# Reading a minibinder's interface with VapC, edit by edit

The target is the bacterial ribonuclease VapC: MGSAERRFLIDTNVLIYATLEADPRFERSRKLLLSPGGDERYVSVQNLAEMYPNLTGPRMQPPDAPAVARAKILSIASLPTLQVLPLTGDVQAIALELCEKHGITRQRYFDVQLVATMVAHGIGTLLTENDRDFQDLAEIRAVNPFTSSSRAPR

The starting design is a 71-residue minibinder: QEDEKSFKKADKFIKKFLKAAKNGDFENLEFIFEFLEDFLKEIVEEFPKLADLAKDLLDKIEFKFKKIMKK

Predicted complex (target, then binder):
């Protein structure tokens, strides 16, 4: 039911789609950020930081100018429908422990750092198009909100 | 109660909108306006008894946004 309590963290790709009016995932992403009700929505400073190189990078046609990327990121960070979680030394310590536990190295550290933020705040669900990248991290459940079989919030 | 709690977030959006306008941060203002517009449209869909209030706010914010963007 639409009034059920849900706690989830929203990954960078969803945030980016919420700023791309022409993308087929735009409307779904906007609803995930803005739908009224009892949902508890979270993002990390890490997610907001990751938006910048993606928005200003070559996969955008054209890439956003710095001022446009800044405006997109700050407007999302200011949304009263979500909470921005800090990236702390305690989170980093958890991330290092989880990397050791799961045998994770190199750039996948940043996937684990996001999971560590979730663990630190008792958040069990991650909404991401890259759900397969998190399948070996049993501390959380990664859900792709763009598939019809997902259990993502409406 | 859920409808009142959700509608109260519109006040926070409006505060952020007015602050961006005061600071002259027009690119940020444009995105805040678009998010506020979408949020109020979601209120209309989810809480029919608030639809008239939400539509009234939409009209007022749109008018103010257009006035600001004219300089």
């Amino acid at each position: 039911m639409g009034s059920a309590e849900r706690r989830f963290l929203i990954d960078t790709n969803v945030l980016i789609y919420a700023t791309l009016e022409a993308d087929p995932r735009f409307e779904r992403s906007r609803k995930l950020l803005l739908s009224p009700g009892g949902d508890e929505r979270y993002v990390s400073v890490q997610n907001l930081a990751e938006m910048y190189p993606n928005l200003t990078g070559p996969r955008m046609q054209p890439p956003d100018a710095p001022a446009v990327a800044r405006a997109k990121i700050l407007s999302i960070a200011s949304l009263p429908t979500l909470q921005v979680l800090p990236l702390t030394g305690d989170v980093q310590a958890i991330a290092l422990e989880l990397c050791e536990k799961h045998g994770i190295t190199r750039q996948r550290y940043f996937d684990v750092q996001l999971v560590a933020t979730m663990v630190a705040h008792g958040i069990g669900t991650l909404l991401t198009e890259n759900d397969r990248d998190f399948q070996d991290l049993a501390e959380i459940r990664a859900v792709n909100p763009f598939t019809s079989s997902s259990r993502a919030p409406r | 109660q859920e409808d009142e709690k959700s509608f109260k977030k519109a006040d926070k959006f409006i505060k952020k909108f007015l602050k961006a306008a005061k600071n002259g941060d027009f690119e940020n203002l444009e995105f805040i306006f678009e998010f506020l517009e979408d949020f109020l449209k979601e209120i209309v869909e989810e809480f029919p008894k608030l639809a008239d209030l939400a539509k009234d706010l939409l009209d007022k914010i749109e008018f103010k946004f257009k006035k600001i963007m004219k300089k």

The site combines two stretches of the target. One runs from the helical Arg30, Lys31 and Leu34 into a loop around Pro36. The other follows a helix from Ala67 to Ser78 into a loop containing Leu79, Pro80 and Thr81. The binder faces them with its first two helices.

Every structure and outcome here is a computer model's view of the interface, and none is a laboratory measurement. Each mutant is made from the best design so far, the current lead, and compared with it.

## S6M

Ser6, in the binder's first helix, hydrogen-bonds to the backbone of target Gly37. What does S6M do to binding?

Prediction: Binding is reduced.

Methionine rests against target Pro36 but gives up the hydrogen bond, and binder Glu42 loses its salt bridge to target Lys31. A small polar side chain probably suits this exposed backbone better.

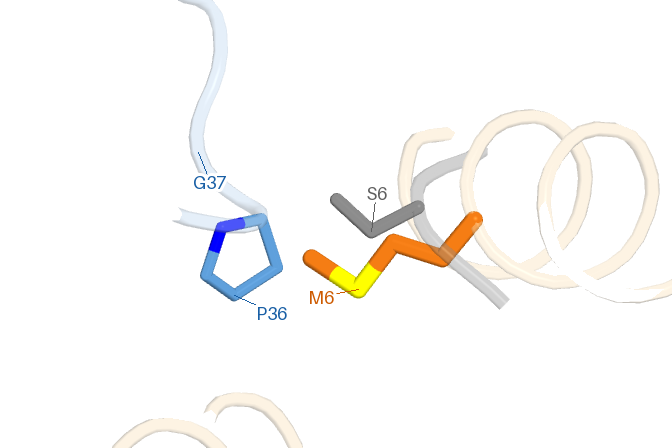
S6M beside target Pro36 and Gly37, with the old side chain gray, the new one orange and target residues blue. Each close-up shows one of several predicted models, with close polar atoms joined by dashes; the text follows the consensus of the predictions, so the two can differ.

## I43H

Ile43, in the binder's second helix, lies against target Pro36. Is I43H a stronger or weaker binder than the current lead?

Prediction: Much weaker.

The mutant has no reliably modelled position on the target, so its contacts cannot be read. A polar ring may be a poor substitute for a branched hydrocarbon against proline.

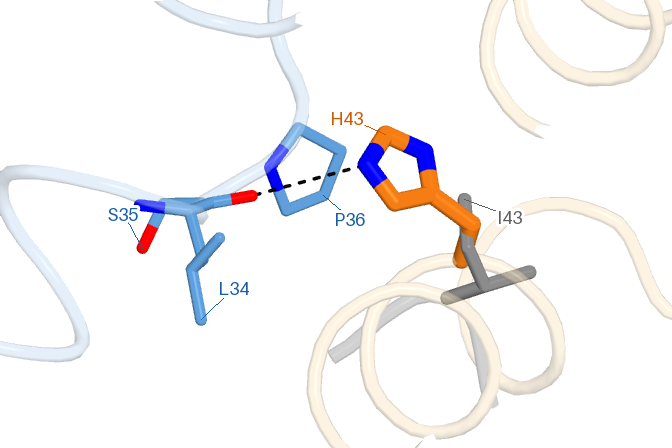
I43H with target Leu34, Ser35 and Pro36.

## E42Q

Binder Glu42 forms a salt bridge with target Lys31 and touches Pro36. Can E42Q be regarded as beneficial?

Prediction: No, it is inconsequential.

Glutamine keeps the Pro36 contact without the salt bridge, while binder Phe13 picks up target Leu34. The charge seems dispensable when a polar side chain of similar shape remains.

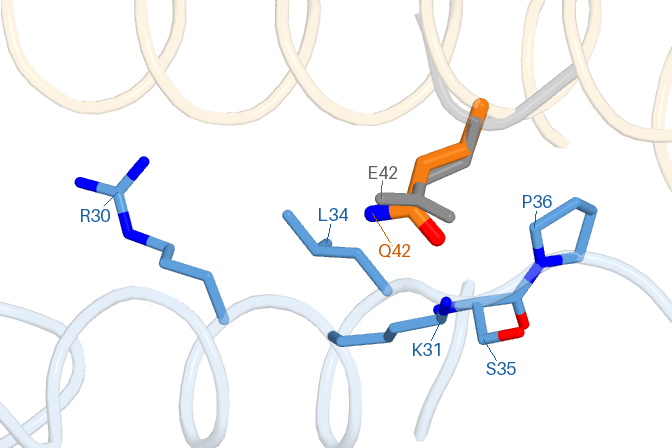
E42Q with target Arg30, Lys31 and Pro36.

## E34S

Glu34, in the binder's second helix, pairs with target Arg30 and sits near target Glu21. What is the verdict on E34S?

Prediction: Favourable, as binding improves.

Serine hydrogen-bonds to Arg30, and a backbone hydrogen bond links the pair too. The likely benefit is holding on to the arginine without the repulsion from Glu21. E34S is carried forward.

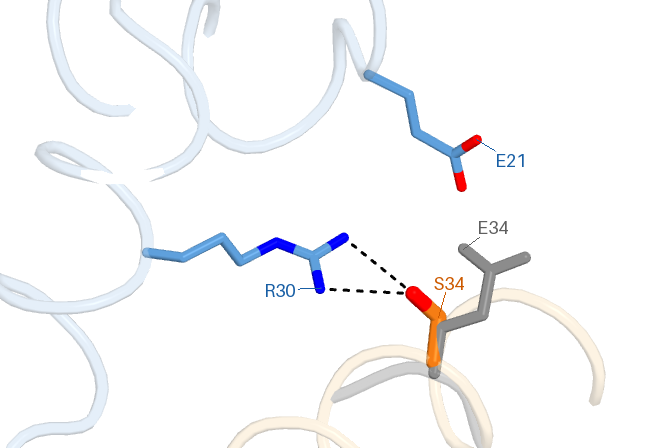
E34S with target Glu21 and Arg30.

## I32R

Ile32, in the binder's second helix, only grazes target Ser75 and Ser78. How does I32R affect binding?

Prediction: Binding is enhanced.

Arginine hydrogen-bonds to Ser78, and binder Asn28 gains a hydrogen bond to Ser75, although binder Ser6 loses its bond to target Gly37. A long hydrogen-bond donor appears to suit these serines. I32R joins E34S in the current lead.

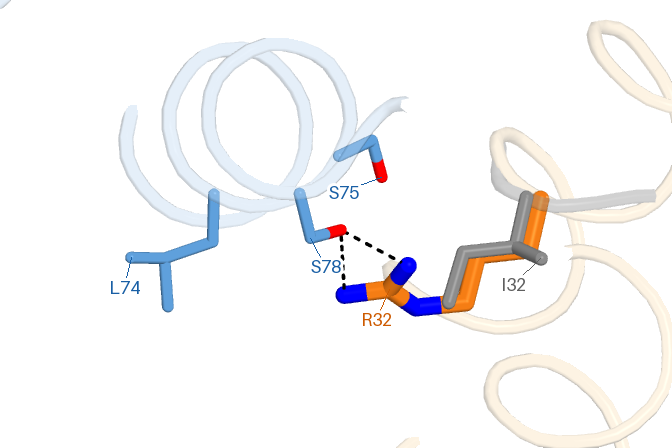
I32R with target Leu74, Ser75 and Ser78.

## D25W

Asp25, in the loop between the binder's first two helices, forms a salt bridge with target Arg70. Does D25W bind more strongly or more weakly than the current lead?

Prediction: Far more weakly.

Tryptophan finds no lasting contact with the target. The lost charge pair probably matters, and the bulky ring may also sit badly in this loop.

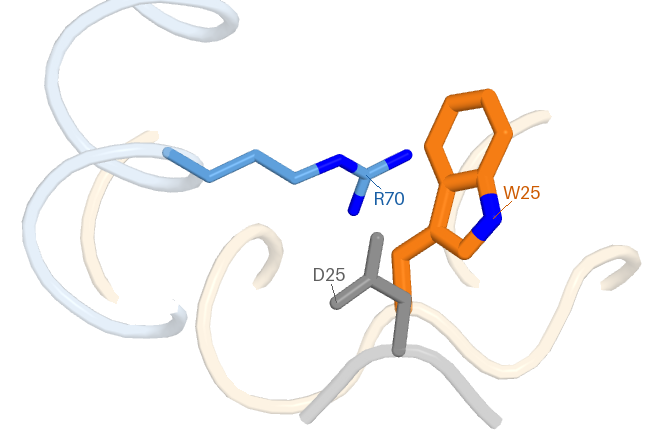
D25W with target Arg70.

## F31Q

Phe31, in the binder's second helix, lies against target Val68, Ala71 and Lys72. Does F31Q help the binder engage the target?

Prediction: No, it is highly detrimental.

No trustworthy binding arrangement emerges. These target side chains offer mostly hydrocarbon, including the stem of the lysine, and a polar amide probably covers them poorly.

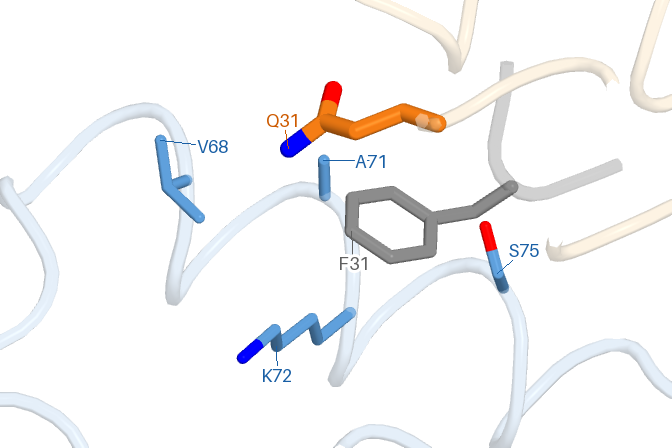
F31Q, laid onto the earlier design's pose, with target Val68, Ala71, Lys72 and Ser75.

## E42V

In the current lead, binder Glu42 touches target Lys31, Leu34 and Ser35, with a salt bridge to the lysine and a hydrogen bond to the serine. How should E42V be judged?

Prediction: Unfavourable, with weaker binding.

Valine touches Lys31 and Pro36 but makes neither polar bond, and binder Ile43 slips off Pro36. Since glutamine was tolerated in an earlier lead, lost reach or polarity is a likelier cause than lost charge alone.

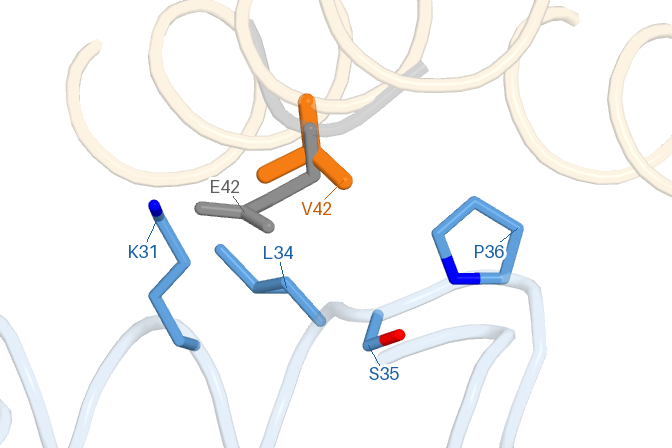
E42V with target Lys31, Leu34, Ser35 and Pro36.

## D25Q

Binder Asp25 still pairs with target Arg70. What is the consequence of D25Q for binding?

Prediction: Binding is reduced.

Glutamine makes no stable target contact, and hydrogen bonds gained by binder Glu2 and Ser6 do not compensate. Both neutral replacements fall short, which suggests that the negative charge matters here.

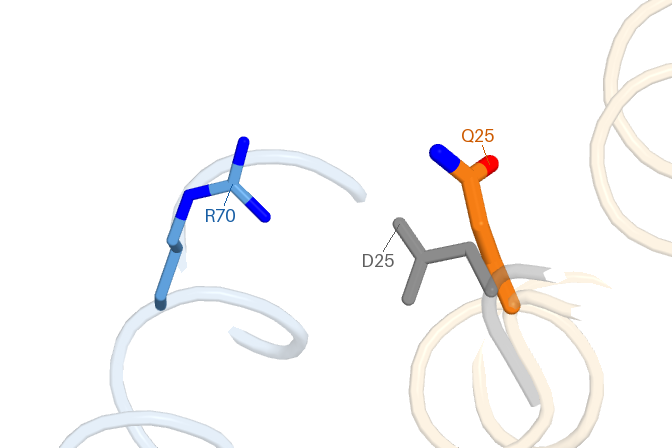
D25Q with target Arg70.

## F39R

Phe39, in the binder's second helix, rests on target Thr81. Is F39R stronger or weaker than the current lead?

Prediction: Weaker.

Arginine touches target Leu34 and hydrogen-bonds to its backbone, but leaves Thr81 and brings a positive charge near target Arg41. Repulsion and the missing ring plausibly outweigh the new bond.

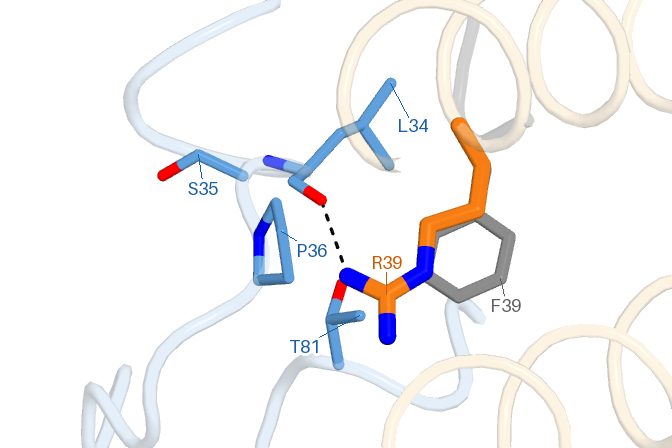
F39R with target Leu34, Ser35, Pro36 and Thr81.

## R32M

Binder Arg32 hydrogen-bonds to target Ser78. Is R32M a beneficial edit?

Prediction: No, it is detrimental.

Methionine merely brushes target Ser75 and Ser78, as isoleucine did, and binder Phe13 loses target Leu34 and Thr81. Length alone seems insufficient, pointing to arginine's polar tip as the useful part.

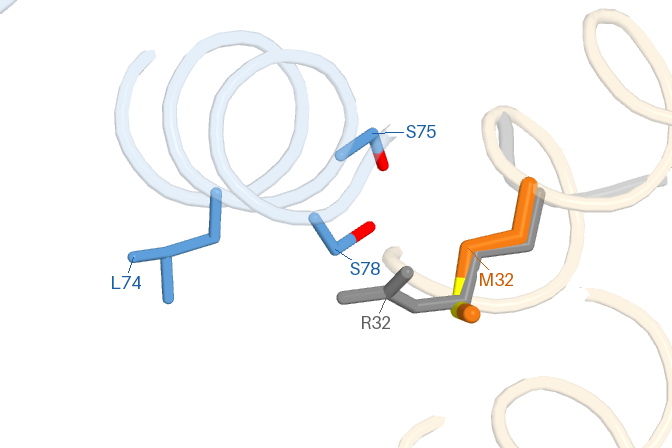
R32M with target Leu74, Ser75 and Ser78.

## E2R

Glu2, near the start of the binder's first helix, only skims target Gly37 and Gly38 in the current lead. What is the verdict on E2R?

Prediction: Neutral, with binding essentially unchanged.

Arginine forms no persistent contact. This position probably lies too near the edge of the interface for a charge reversal to count.

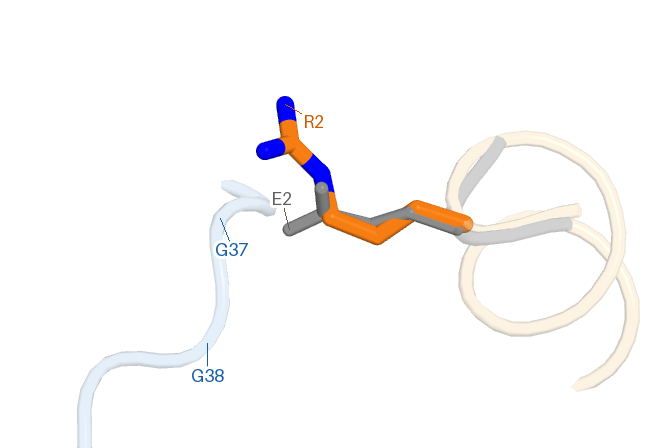
E2R with target Gly37 and Gly38.

## F35V

Phe35, in the binder's second helix, nestles among target Arg30, Leu34, Ser75, Ile76 and Leu79. What happens to binding with F35V?

Prediction: Binding is reduced.

Valine reaches only Leu79. Binder Phe31 shifts toward target Thr19, Ser75 and Ile76, leaving Val68 and Ala71. The smaller side chain apparently underfills a largely hydrophobic pocket, and its neighbour's move does not make up the difference.

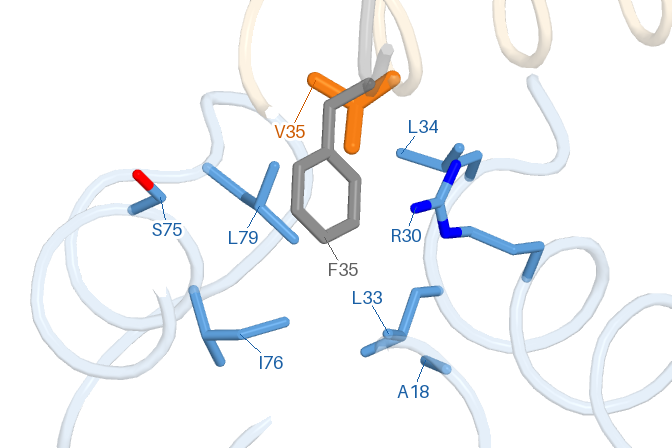
F35V with target Arg30, Leu34, Ser75, Ile76 and Leu79.

## F13L

Phe13, in the binder's first helix, spans target Leu34, Leu79, Pro80 and Thr81. Does F13L bind more or less strongly than the current lead?

Prediction: Less strongly.

Leucine retains only Pro80, and binder Glu42 and Ile43 also shed contacts. Being hydrophobic seems not to be enough, as the broad ring likely bridges the two stretches of the site in a way leucine cannot.

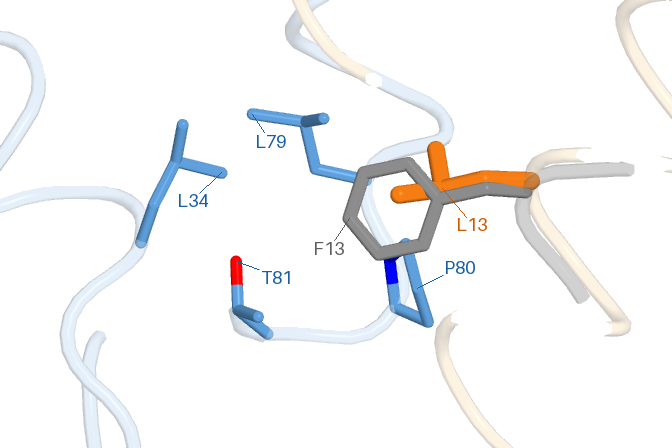
F13L with target Leu34, Leu79, Pro80 and Thr81.

## E46R

Glu46, at the end of the binder's second helix, touches target Pro36 and forms a salt bridge with target Arg154. Does E46R benefit the interaction?

Prediction: No, it makes little difference.

Arginine keeps the Pro36 contact while placing like charges together. Arg154 is the target's last residue and may be mobile enough that neither attraction nor repulsion matters much.

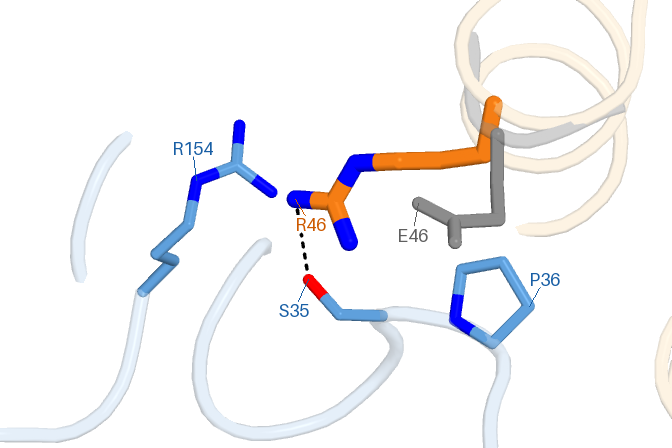
E46R with target Ser35, Pro36 and Arg154.

## N28L

Asn28, early in the binder's second helix, hydrogen-bonds to target Ser75. How does N28L fare?

Prediction: Favourably, with improved binding.

Leucine settles against target Ala71, Leu74 and Ser75. Binder Arg32 now touches Ser75 too, and Ser6 regains its bond to target Gly37, while Glu42 loses some packing. Covering this nonpolar patch is probably worth more than the exposed hydrogen bond. N28L is carried forward with E34S and I32R.

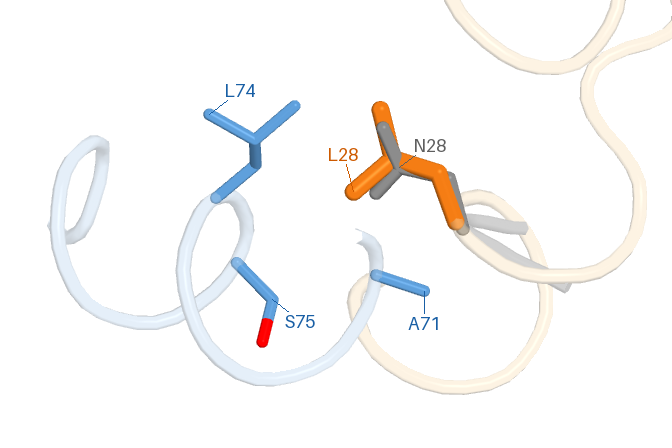
N28L with target Ala71, Leu74 and Ser75.

## F31V

Binder Phe31 still lies against target Val68, Ala71 and Lys72. What effect does F31V have on binding?

Prediction: Binding is about the same.

Valine keeps Ala71 and Lys72 and exchanges Val68 for Ser75, while binder Leu28 loses target Leu74 and Ser75. Set beside glutamine, this suggests that nonpolar character matters more than a ring, although only valine was tried with Leu28 present. The current lead keeps Phe31.

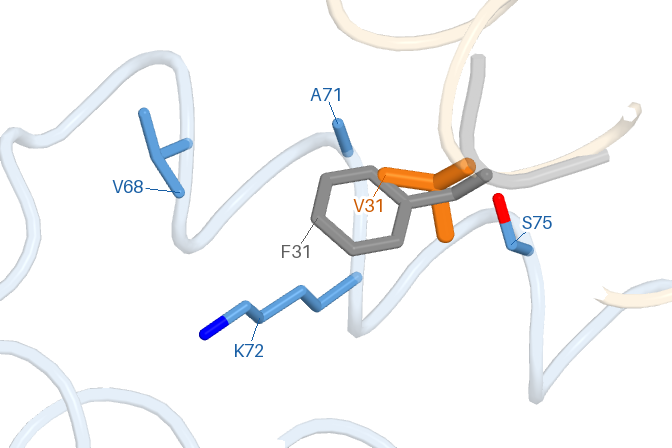
F31V with target Val68, Ala71, Lys72 and Ser75.

## F39Y

Binder Phe39 touches target Thr81. Is F39Y a stronger or weaker binder than the current lead?

Prediction: Neither, it is about on par.

Tyrosine holds Thr81 and also reaches target Leu34. Unlike arginine, it preserves an uncharged aromatic ring, which may be why it is tolerated. The edit is not carried forward.

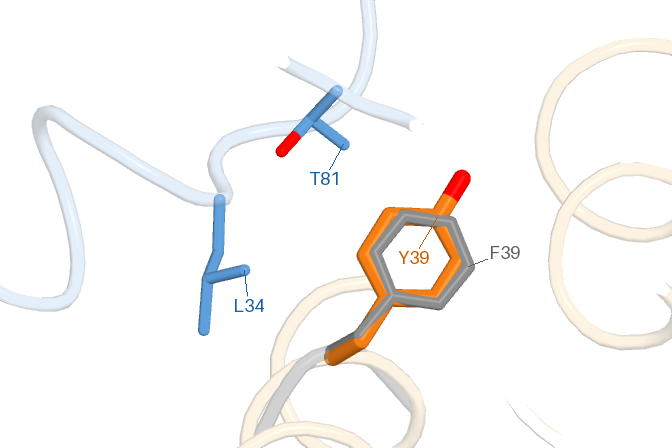
F39Y with target Leu34 and Thr81.

## The resulting design

The best design overall carries N28L, I32R and E34S, all in the second helix. It is predicted to bind far better than the starting design, with a confidently modelled interface.

Its sequence is: QEDEKSFKKADKFIKKFLKAAKNGDFELLEFRFSFLEDFLKEIVEEFPKLADLAKDLLDKIEFKFKKIMKK

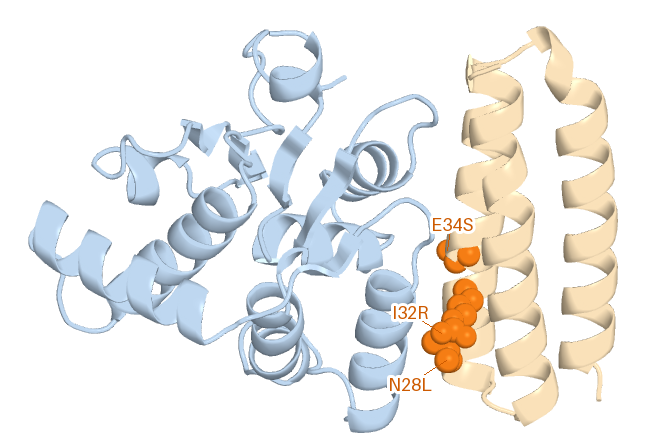
The whole final complex, with the target pale blue, the binder pale orange and the side chains that differ from the start as orange spheres.

## What this target wants from a binder

The predictions favor a hydrophobic centre. Binder Phe13 and Phe35 cover the surface around target Leu34 and Leu79, and smaller side chains there weaken predicted binding. Binder position 39 suits an uncharged aromatic ring beside target Thr81, and position 43 favors isoleucine over histidine against target Pro36. Along the target helix bearing Ala71, the preference is for leucine at binder position 28 and a nonpolar residue, phenylalanine or valine, at 31.

Around that centre, the predictions favor well-matched polar partners: binder Asp25 for target Arg70, binder Arg32 for target Ser78, binder Ser34 for target Arg30, and binder Ser6 for the backbone of target Gly37. Binder position 42 accepts glutamate or glutamine, while positions 2 and 46 tolerate charge reversal.

The changes to avoid, on these predictions, are shrinking binder Phe13 or Phe35, making position 31 or 43 polar, removing the charge at 25, and putting the tested hydrophobic residues at 6, 32 or 42. Like charges close to the centre also appear costly, whether an acid near target Glu21 or a base near target Arg41.